The surface covered by the nanobody was a helical patch of bacterial holo-[acyl-carrier-protein] synthase, where aromatic and aliphatic side chains lay among charged ones. All structures described here were predicted, and every verdict on binding was computed from their interfaces rather than measured.

The target sequence was: MKGVGIDIISVKRIKDLIETYGERFLNRVFTENEIEYSKKIFNYAEAFAGRFAAKEAIIKVKGKMIPFKKIEILNMDDGKPYAKGFENINISISHEREFAVAIAIEMEYDEFVSKK

The starting nanobody sequence was: QVQLQESGGGLVQAGGSLRLSCAASGRTENMDAHGWYRQAPGKEREFVATIILFDLDDYADSVKGRFTISRDNAKNTVYLQMNSLKPEDTAVYYCAAAPSGIFLGLGSSEDEMDYWGQGTQVTVSS

Modelled complex:
């Protein structure tokens, strides 16, 4: 294991940013795919907050600044989130109405392949 | 504890420009909201500009198009570029900051700012 990152964010804060700044906020932080997916969700603020927290968690595990749009959080068919282009990083997102939390765990290649 | 120090104020002729700086020191991590406020003699302090995460900025109508807020996170410094200055811009300018927990970019909510600088005088002569 090369490292771990965790982040927590207020869902209300994300909702307030969306209501106040709209597309200025969304387009600076999220990809078009993330925006389209998240807008379809009834509680869209939770979807955006989860992705925000995941991007922050990945930045923390990498230990360097990465533009948020370069970290694209997508979902597999079963709903599991992943970061496109960060195959050695496992992420998990959870939220409870008021907060979203994300963890990112970066695996060494040997750990990833030989994990059994 | 965060400490804020303004600089760059002074006397300038109408139509001129000044750039104010606000250097932050102390525990500056998570200081995501910054703002500039001003107070003319005998008046209440008023909002000038804010900048929050992702450099989302907002301005009072009276300065929109003339003033620009920006920041350099590597230097922990926020700037206010003031162009086309008018005598009505004469005031003491205060820098303010708040932690990430108050990201509402409603630049008029000075009550939500936790830290304030001592102020720098800007005087615009006609």
């Amino acid at each position: 294991m090369k490292g771990v990152g965790i982040d927590i964010i207020s869902v209300k804060r994300i909702k307030d940013l969306i209501e106040t700044y709209g597309e200025r906020f969304l387009n600076r932080v999220f990809t078009e795919n993330e925006i389209e997916y998240s807008k379809k969700i009834f509680n869209y603020a939770e979807a955006f907050a989860g992705r925000f927290a995941a991007k922050e968690a990945i930045i923390k595990v990498k230990g360097k600044m990465i533009p948020f749009k370069k970290i694209e959080i997508l979902n597999m068919d079963d709903g599991k989130p992943y970061a496109k282009g960060f195959e050695n990083i496992n992420i998990s997102i959870s939220h409870e109405r008021e907060f979203a939390v994300a963890i990112a765990i970066e695996m060494e290649y040997d750990e990833f392949v030989s994990k059994k | 504890q965060v400490q804020l120090q303004e600089s760059g104020g002074g006397l300038v002729q109408a139509g001129g420009s000044l750039r104010l700086s606000c250097a932050a020191s102390g525990r500056t991590e998570n200081m995501d909201a910054h703002g500039w406020y001003r107070q003319a003699p005998g008046k209440e302090r008023e909002f000038v500009a804010t900048i929050i995460l992702f450099d989302l900025d907002d301005y009072a109508d009276s300065v929109k198009g003339r003033f620009t807020i920006s920041r350099d996170n590597a230097k922990n410094t926020v700037y206010l570029q003031m162009n086309s200055l008018k005598p009505e811009d004469t005031a003491v300018y205060y820098c303010a900051a708040a932690p990430s927990g108050i990201f509402l970019g409603l630049g008029s909510s000075e009550d939500e700012m936790d830290y304030w600088g001592q102020g720098t005088q800007v005087t615009v002569s006609s």

Residues were numbered sequentially along each chain, not by an antibody scheme. At the outset, the binder's CDR2 loop lay against target Tyr21, Arg24, Phe25, Arg28, Val29, Phe52 and Phe68, while CDR3 reached target Arg13 and Asp16. Each candidate was made by replacing binder residues in the working design, the best obtained up to that point.

The first candidate combined Ile52→Thr, Asp57→Glu and Phe103→Val. Ile52 had rested on target Tyr21, Asp57 had formed a salt bridge with target Arg24, and Phe103 had lain against target Arg13. Taken as a whole, the variant was predicted to bind less tightly than the working design. It could not be placed reliably, perhaps because the smaller side chains at 52 and 103 offered less packing surface.

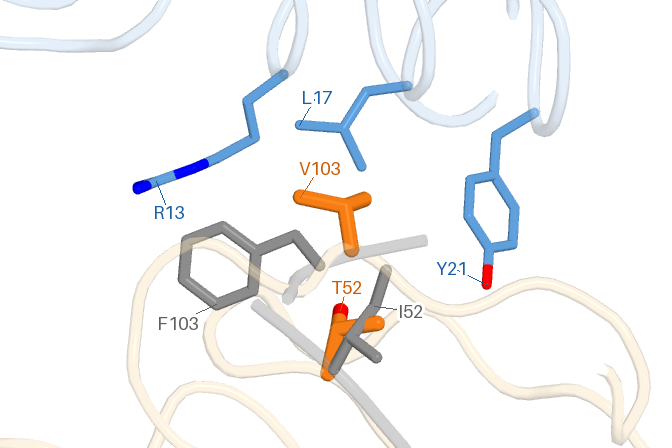
Phe103→Val and Ile52→Thr are overlaid on the earlier pose near target Arg13, Leu17 and Tyr21, with old side chains gray, new ones orange and target residues blue. The close-ups each come from a single predicted structure, whose polar contacts are dashed; the text follows the consensus of the predictions, so the two can differ.

Phe54→Met, Phe103→Glu and Gly105→Ile came next. Phe54 had nestled among target Phe25, Val29, Phe52 and Phe68, its backbone hydrogen-bonded to target Arg28; Phe103 had met target Arg13, and Gly105 had grazed target Thr20 and Tyr21. With these replacements made, binding was expected to be poorer. No dependable pose emerged. Flexible methionine may have filled the aromatic cluster less well than a ring, although its effect was not isolated.

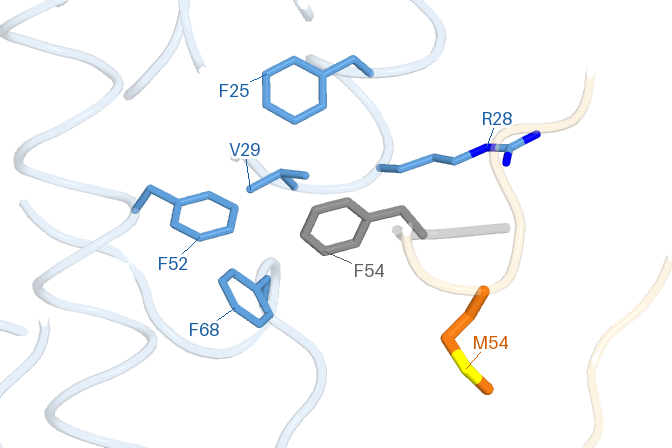
Phe54→Met is overlaid on the earlier pose among target Phe25, Arg28, Val29, Phe52 and Phe68.

Another candidate joined Phe54→Pro, in that same cluster, to Gly101→Arg and Phe103→Val, where the old residues had respectively brushed and pressed against target Arg13. Judged against the working design, it conferred diminished predicted binding. Its placement was uncertain; loss of the aromatic rings and a new positive charge near target Arg13 were both plausible causes.

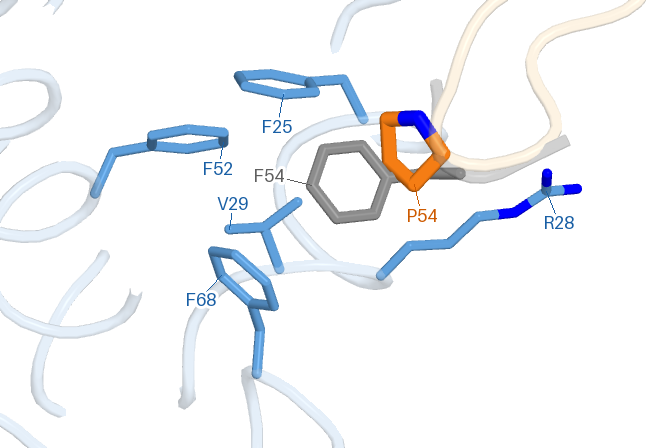
Phe54→Pro is superimposed on the earlier pose beside target Phe25, Arg28, Val29, Phe52 and Phe68.

Asn30→Ser, at a CDR1 position without stable target contact, was then combined with Ile52→Thr and Phe103→Val, whose original side chains had leaned on target Tyr21 and Arg13. Were these to go ahead, the working design was predicted to remain the better binder. No convincing complex resulted. The replacements shared with the first candidate were natural suspects, but neither was tested singly.

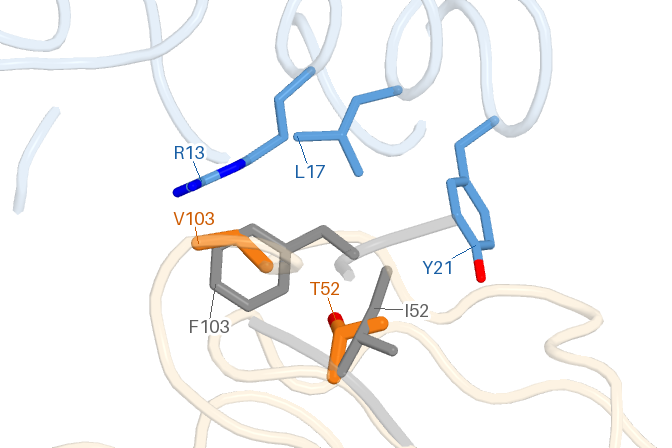
Phe103→Val and Ile52→Thr are shown on the earlier pose with target Arg13, Leu17 and Tyr21.

Leu56→Asp, Phe103→Asp and Leu104→His followed. Leu56 had sat among target Tyr21, Arg24, Phe25 and Arg28, while Phe103 and Leu104 had contacted target Arg13 and Asp16. Taken together, the replacements were expected to loosen binding. The model settled on no clear arrangement. Despite the nearby arginines, a carboxylate at 56 probably suited this site poorly, since burying charge against aromatic rings carries a desolvation cost.

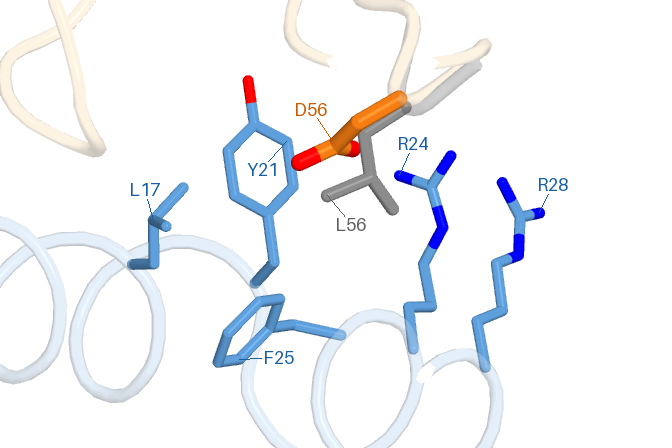
Leu56→Asp is overlaid on the earlier pose among target Leu17, Tyr21, Arg24, Phe25 and Arg28.

The next candidate carried Leu53→Arg, Leu104→Ser and Leu106→Val. Leu53 and Leu106 had only skimmed target Phe52 and Thr20, respectively, and Leu104 had rested on target Asp16. With these replacements made, binding was predicted to be better, and all three entered the working design. Arg53 formed a salt bridge with target Glu56, Ser104 stayed against target Asp16, and Val106 had no persistent contact; binder Phe54 lost its packing against target Phe25. The new charge pair was the likeliest benefit, although serine may also have suited its acidic neighbour better than leucine had.

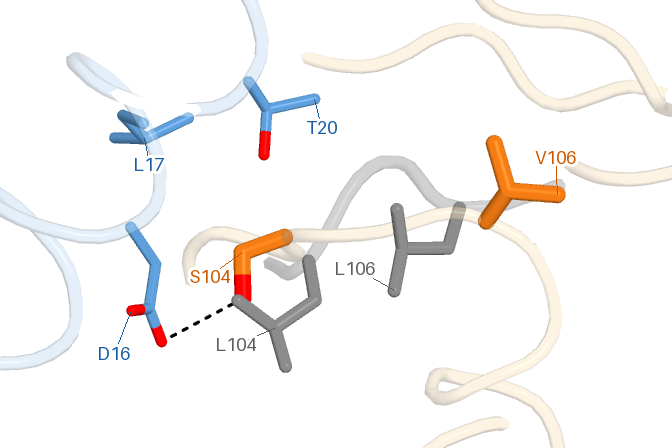
Leu104→Ser and Leu106→Val are shown with target Asp16, Leu17 and Thr20.

Leu56→Ile altered the side chain lying among target Tyr21, Arg24, Phe25 and Arg28. Judged against the working design, it diminished computed binding and was set aside. Ile56 retained the aromatic contacts but lost those with the arginines. Branching closer to the backbone apparently spoiled the fit, suggesting that shape mattered here as well as hydrophobicity.

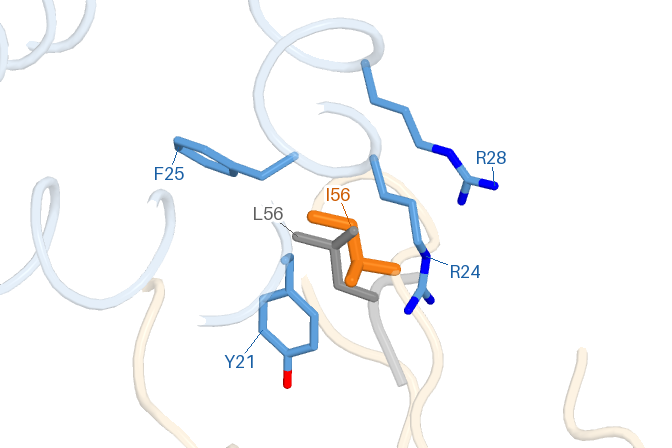
Leu56→Ile is shown among target Tyr21, Arg24, Phe25 and Arg28.

Leu56→Tyr exchanged the same leucine, lodged between the target's rings and arginine stems, for an aromatic residue. If it went ahead, the working design was expected to be the better binder by far. The variant found no reliable pose, probably because the rigid phenol was too large for the space.

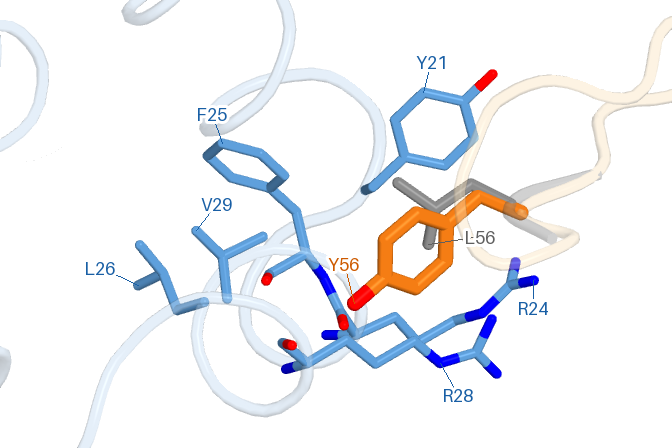
Leu56→Tyr is overlaid on the earlier pose near target Tyr21, Arg24, Phe25, Leu26, Arg28 and Val29.

Glu112→Asn removed a charge from a CDR3 position that had made no lasting contact with the target. Taken alone, this variant was predicted to bind about as tightly as the working design, which was retained. Asn112 was equally unengaged, consistent with a position outside the interface.

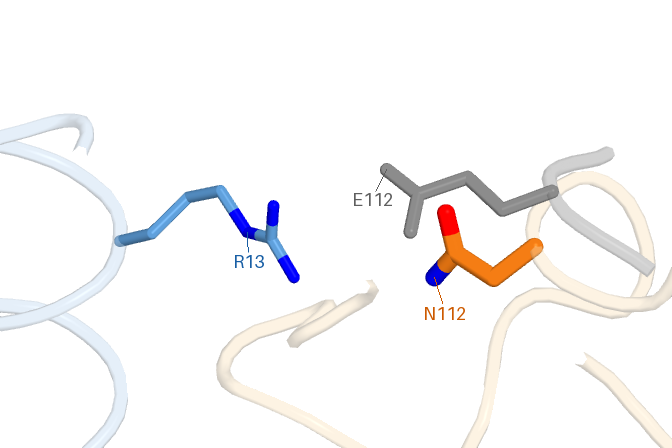
Glu112→Asn is shown with target Arg13.

Asp55→Ile changed a residue whose backbone had hydrogen-bonded to target Arg28. With this replacement made, binding was expected to be far poorer. The binder could no longer be positioned with confidence. Although a backbone bond needs no particular side chain, aspartate often supports turns that β-branched isoleucine disfavours, and its charge may have complemented the target's arginines.

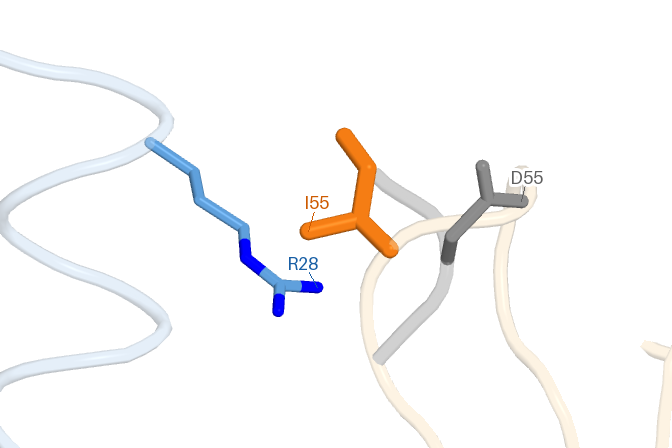
Asp55→Ile is superimposed on the earlier pose beside target Arg28.

Arg53→Asn replaced the salt-bridge partner of target Glu56. Judged against the working design, it conferred greatly diminished predicted binding. No trustworthy pose was obtained. A short, neutral amide presumably lacked both the reach and the charge to pair with the glutamate, which supported a substantial role for Arg53 in the earlier gain.

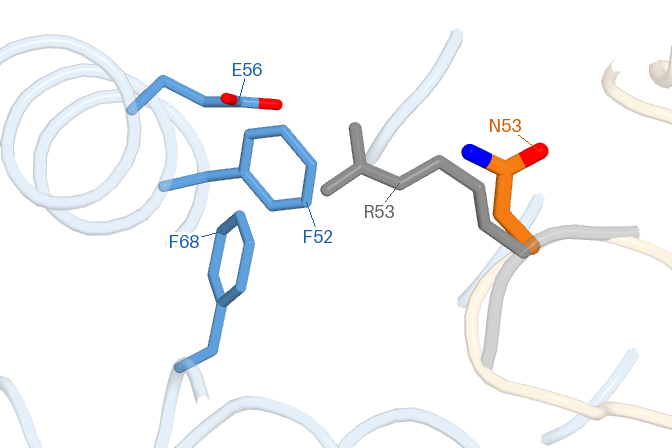
Arg53→Asn is shown with target Phe52, Glu56 and Phe68.

Arg53→Asn was then accompanied by Phe103→Leu and Gly105→Lys. Arg53 had paired with target Glu56, whereas Phe103 by now only brushed target Arg13, Leu17 and Tyr21, and Gly105 grazed target Thr20. Had these gone ahead, the working design was predicted to remain much the better binder. Leu103 packed against target Leu17 and Lys105 against target Thr20, but Asn53 held no stable contact. The added CDR3 packing seemingly could not compensate for the salt bridge.

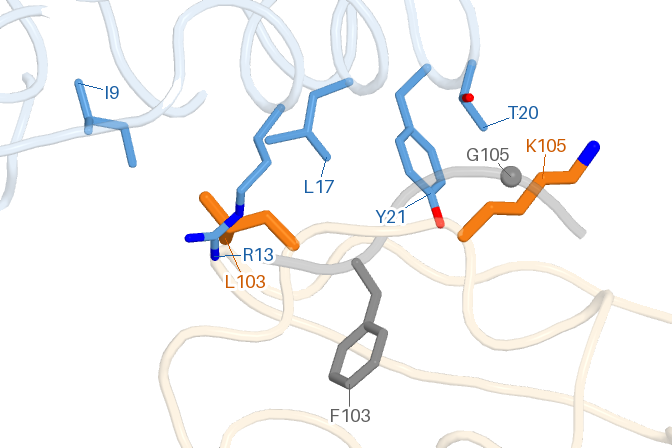
Phe103→Leu and Gly105→Lys are shown with target Ile9, Arg13, Leu17, Thr20 and Tyr21.

Phe54→Trp, Leu56→His and Asp58→Asn all fell within CDR2. Phe54 had engaged target Arg28, Val29, Phe52 and Phe68, Leu56 had occupied its site beside target Tyr21 and Phe25, and Asp58 had lightly touched target Thr20 and Tyr21. Taken as a whole, the variant was modelled as binding far less tightly. Its orientation was unresolved. Extra bulk at 54 or polarity at 56 could have disturbed the packing, but the effects were not separable.

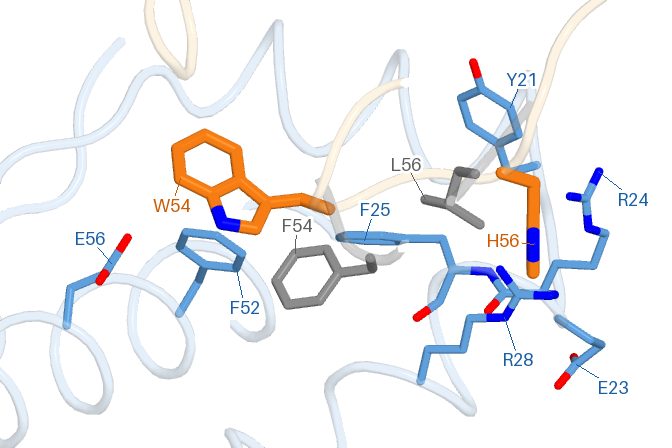
Phe54→Trp and Leu56→His are overlaid on the earlier pose near target Tyr21, Arg24, Phe25, Arg28 and Phe52.

Met113→Tyr concerned a CDR3 residue with no sustained target contact. With the replacement made, binding was expected to be better, and it was carried forward. Tyr113 itself stayed off the target, but binder Val106 now packed against target Asp16 and Thr20 and made a backbone hydrogen bond to target Tyr21. The tyrosine may have acted indirectly, supporting a loop conformation that brought Val106 onto the helix.

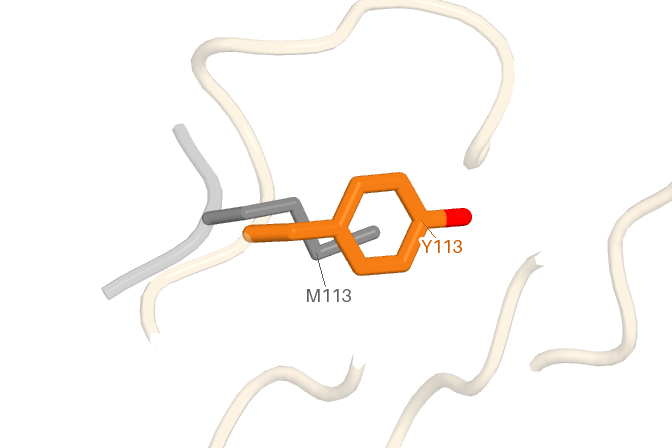
Met113→Tyr is shown with no target residue near enough to be drawn.

Phe54→Pro was next made singly, at the residue that had lain against target Val29, Phe52 and Phe68 and bonded through its backbone to target Arg28. Judged against the working design, it sharply diminished computed binding. No secure placement was found. Proline removes the aromatic ring, lacks an amide hydrogen and constrains the backbone, so both packing and loop geometry probably suffered.

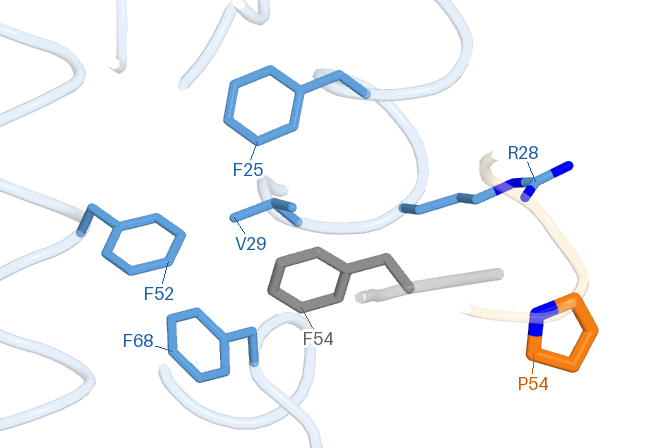
Phe54→Pro is laid onto the earlier pose among target Phe25, Arg28, Val29, Phe52 and Phe68.

Ile102→Arg put a charge at a CDR3 position that had not steadily engaged the target. If it went ahead, the working design was predicted to be outperformed, and the replacement was accordingly kept. Arg102 made no stable target contact either, so its contacts did not explain the gain.

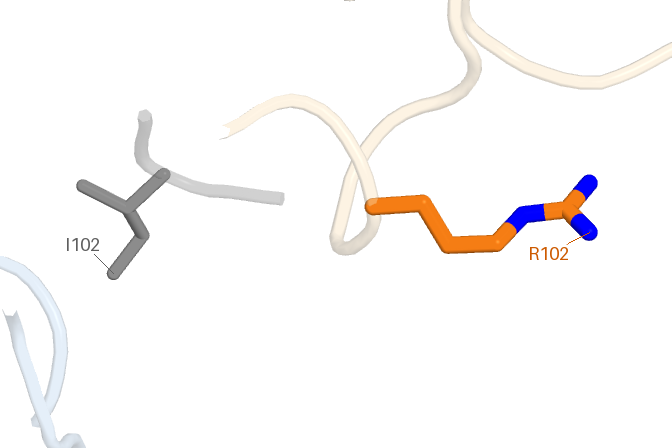
Ile102→Arg is shown with the old binder laid onto the new pose and no target residue close enough to draw.

Arg53→Lys, Leu56→Tyr and Val106→His spanned both loops. Arg53 had paired with target Glu56 and rested on target Phe68; Leu56 had contacted target Tyr21, Arg24, Phe25 and Arg28; Val106 had lain on target Asp16, Leu17 and Thr20 while bonding to target Tyr21. Taken together, the replacements were predicted to weaken binding greatly. No credible pose remained. Tyrosine at 56, already damaging alone in an earlier design, may have sufficed, leaving the other replacements unjudged.

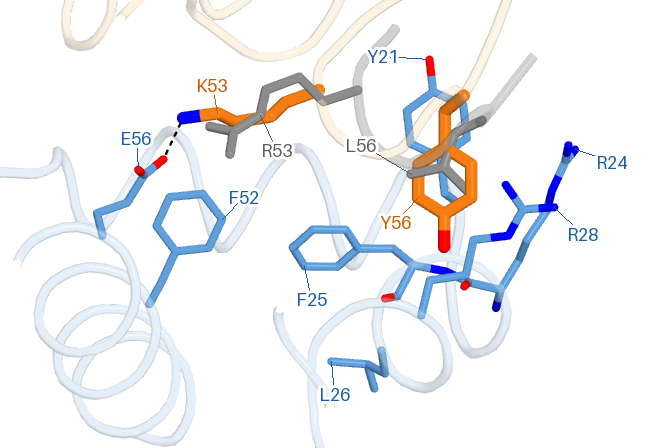
Leu56→Tyr and Arg53→Lys are overlaid on the earlier pose near target Tyr21, Arg24, Phe25, Arg28, Phe52 and Glu56.

The best design overall thus carried Leu53→Arg, Ile102→Arg, Leu104→Ser, Leu106→Val and Met113→Tyr. It was predicted to bind far better than the starting nanobody, through a confidently modelled interface.

Its sequence was: QVQLQESGGGLVQAGGSLRLSCAASGRTENMDAHGWYRQAPGKEREFVATIIRFDLDDYADSVKGRFTISRDNAKNTVYLQMNSLKPEDTAVYYCAAAPSGRFSGVGSSEDEYDYWGQGTQVTVSS

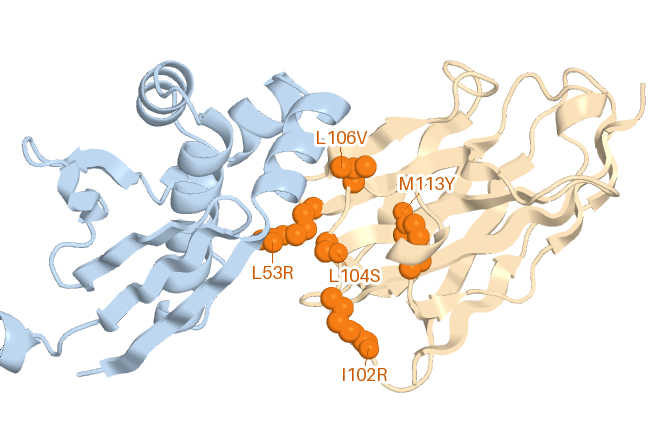
The whole final complex is shown with the target pale blue, the binder pale orange and side chains differing from the start as orange spheres.

The predictions favoured a binder anchored through CDR2. They preferred a long cation, arginine, at 53 to reach target Glu56; phenylalanine at 54 against target Val29, Phe52 and Phe68; and leucine at 56 among target Tyr21, Arg24, Phe25 and Arg28. Aspartate was strongly preferred to isoleucine at 55, possibly for loop shape. Around this core, binder Ile52 and Asp58 rested on target Tyr21, and Asp57 paired with target Arg24.

In CDR3, the favoured design laid a compact valine at 106 on target Asp16, Leu17 and Thr20, with backbone hydrogen bonds from Val106 to target Tyr21 and from Phe103 and Ser104 to target Arg13. Binder Tyr113 and Arg102 improved predicted binding without steady contacts of their own. The predictions argued against a short neutral residue at 53, proline at 54, and β-branching or aromatic bulk at 56. Less certainly, since these changes came only in combinations, they also disfavoured polarity at 56 and smaller side chains at 52 and 103.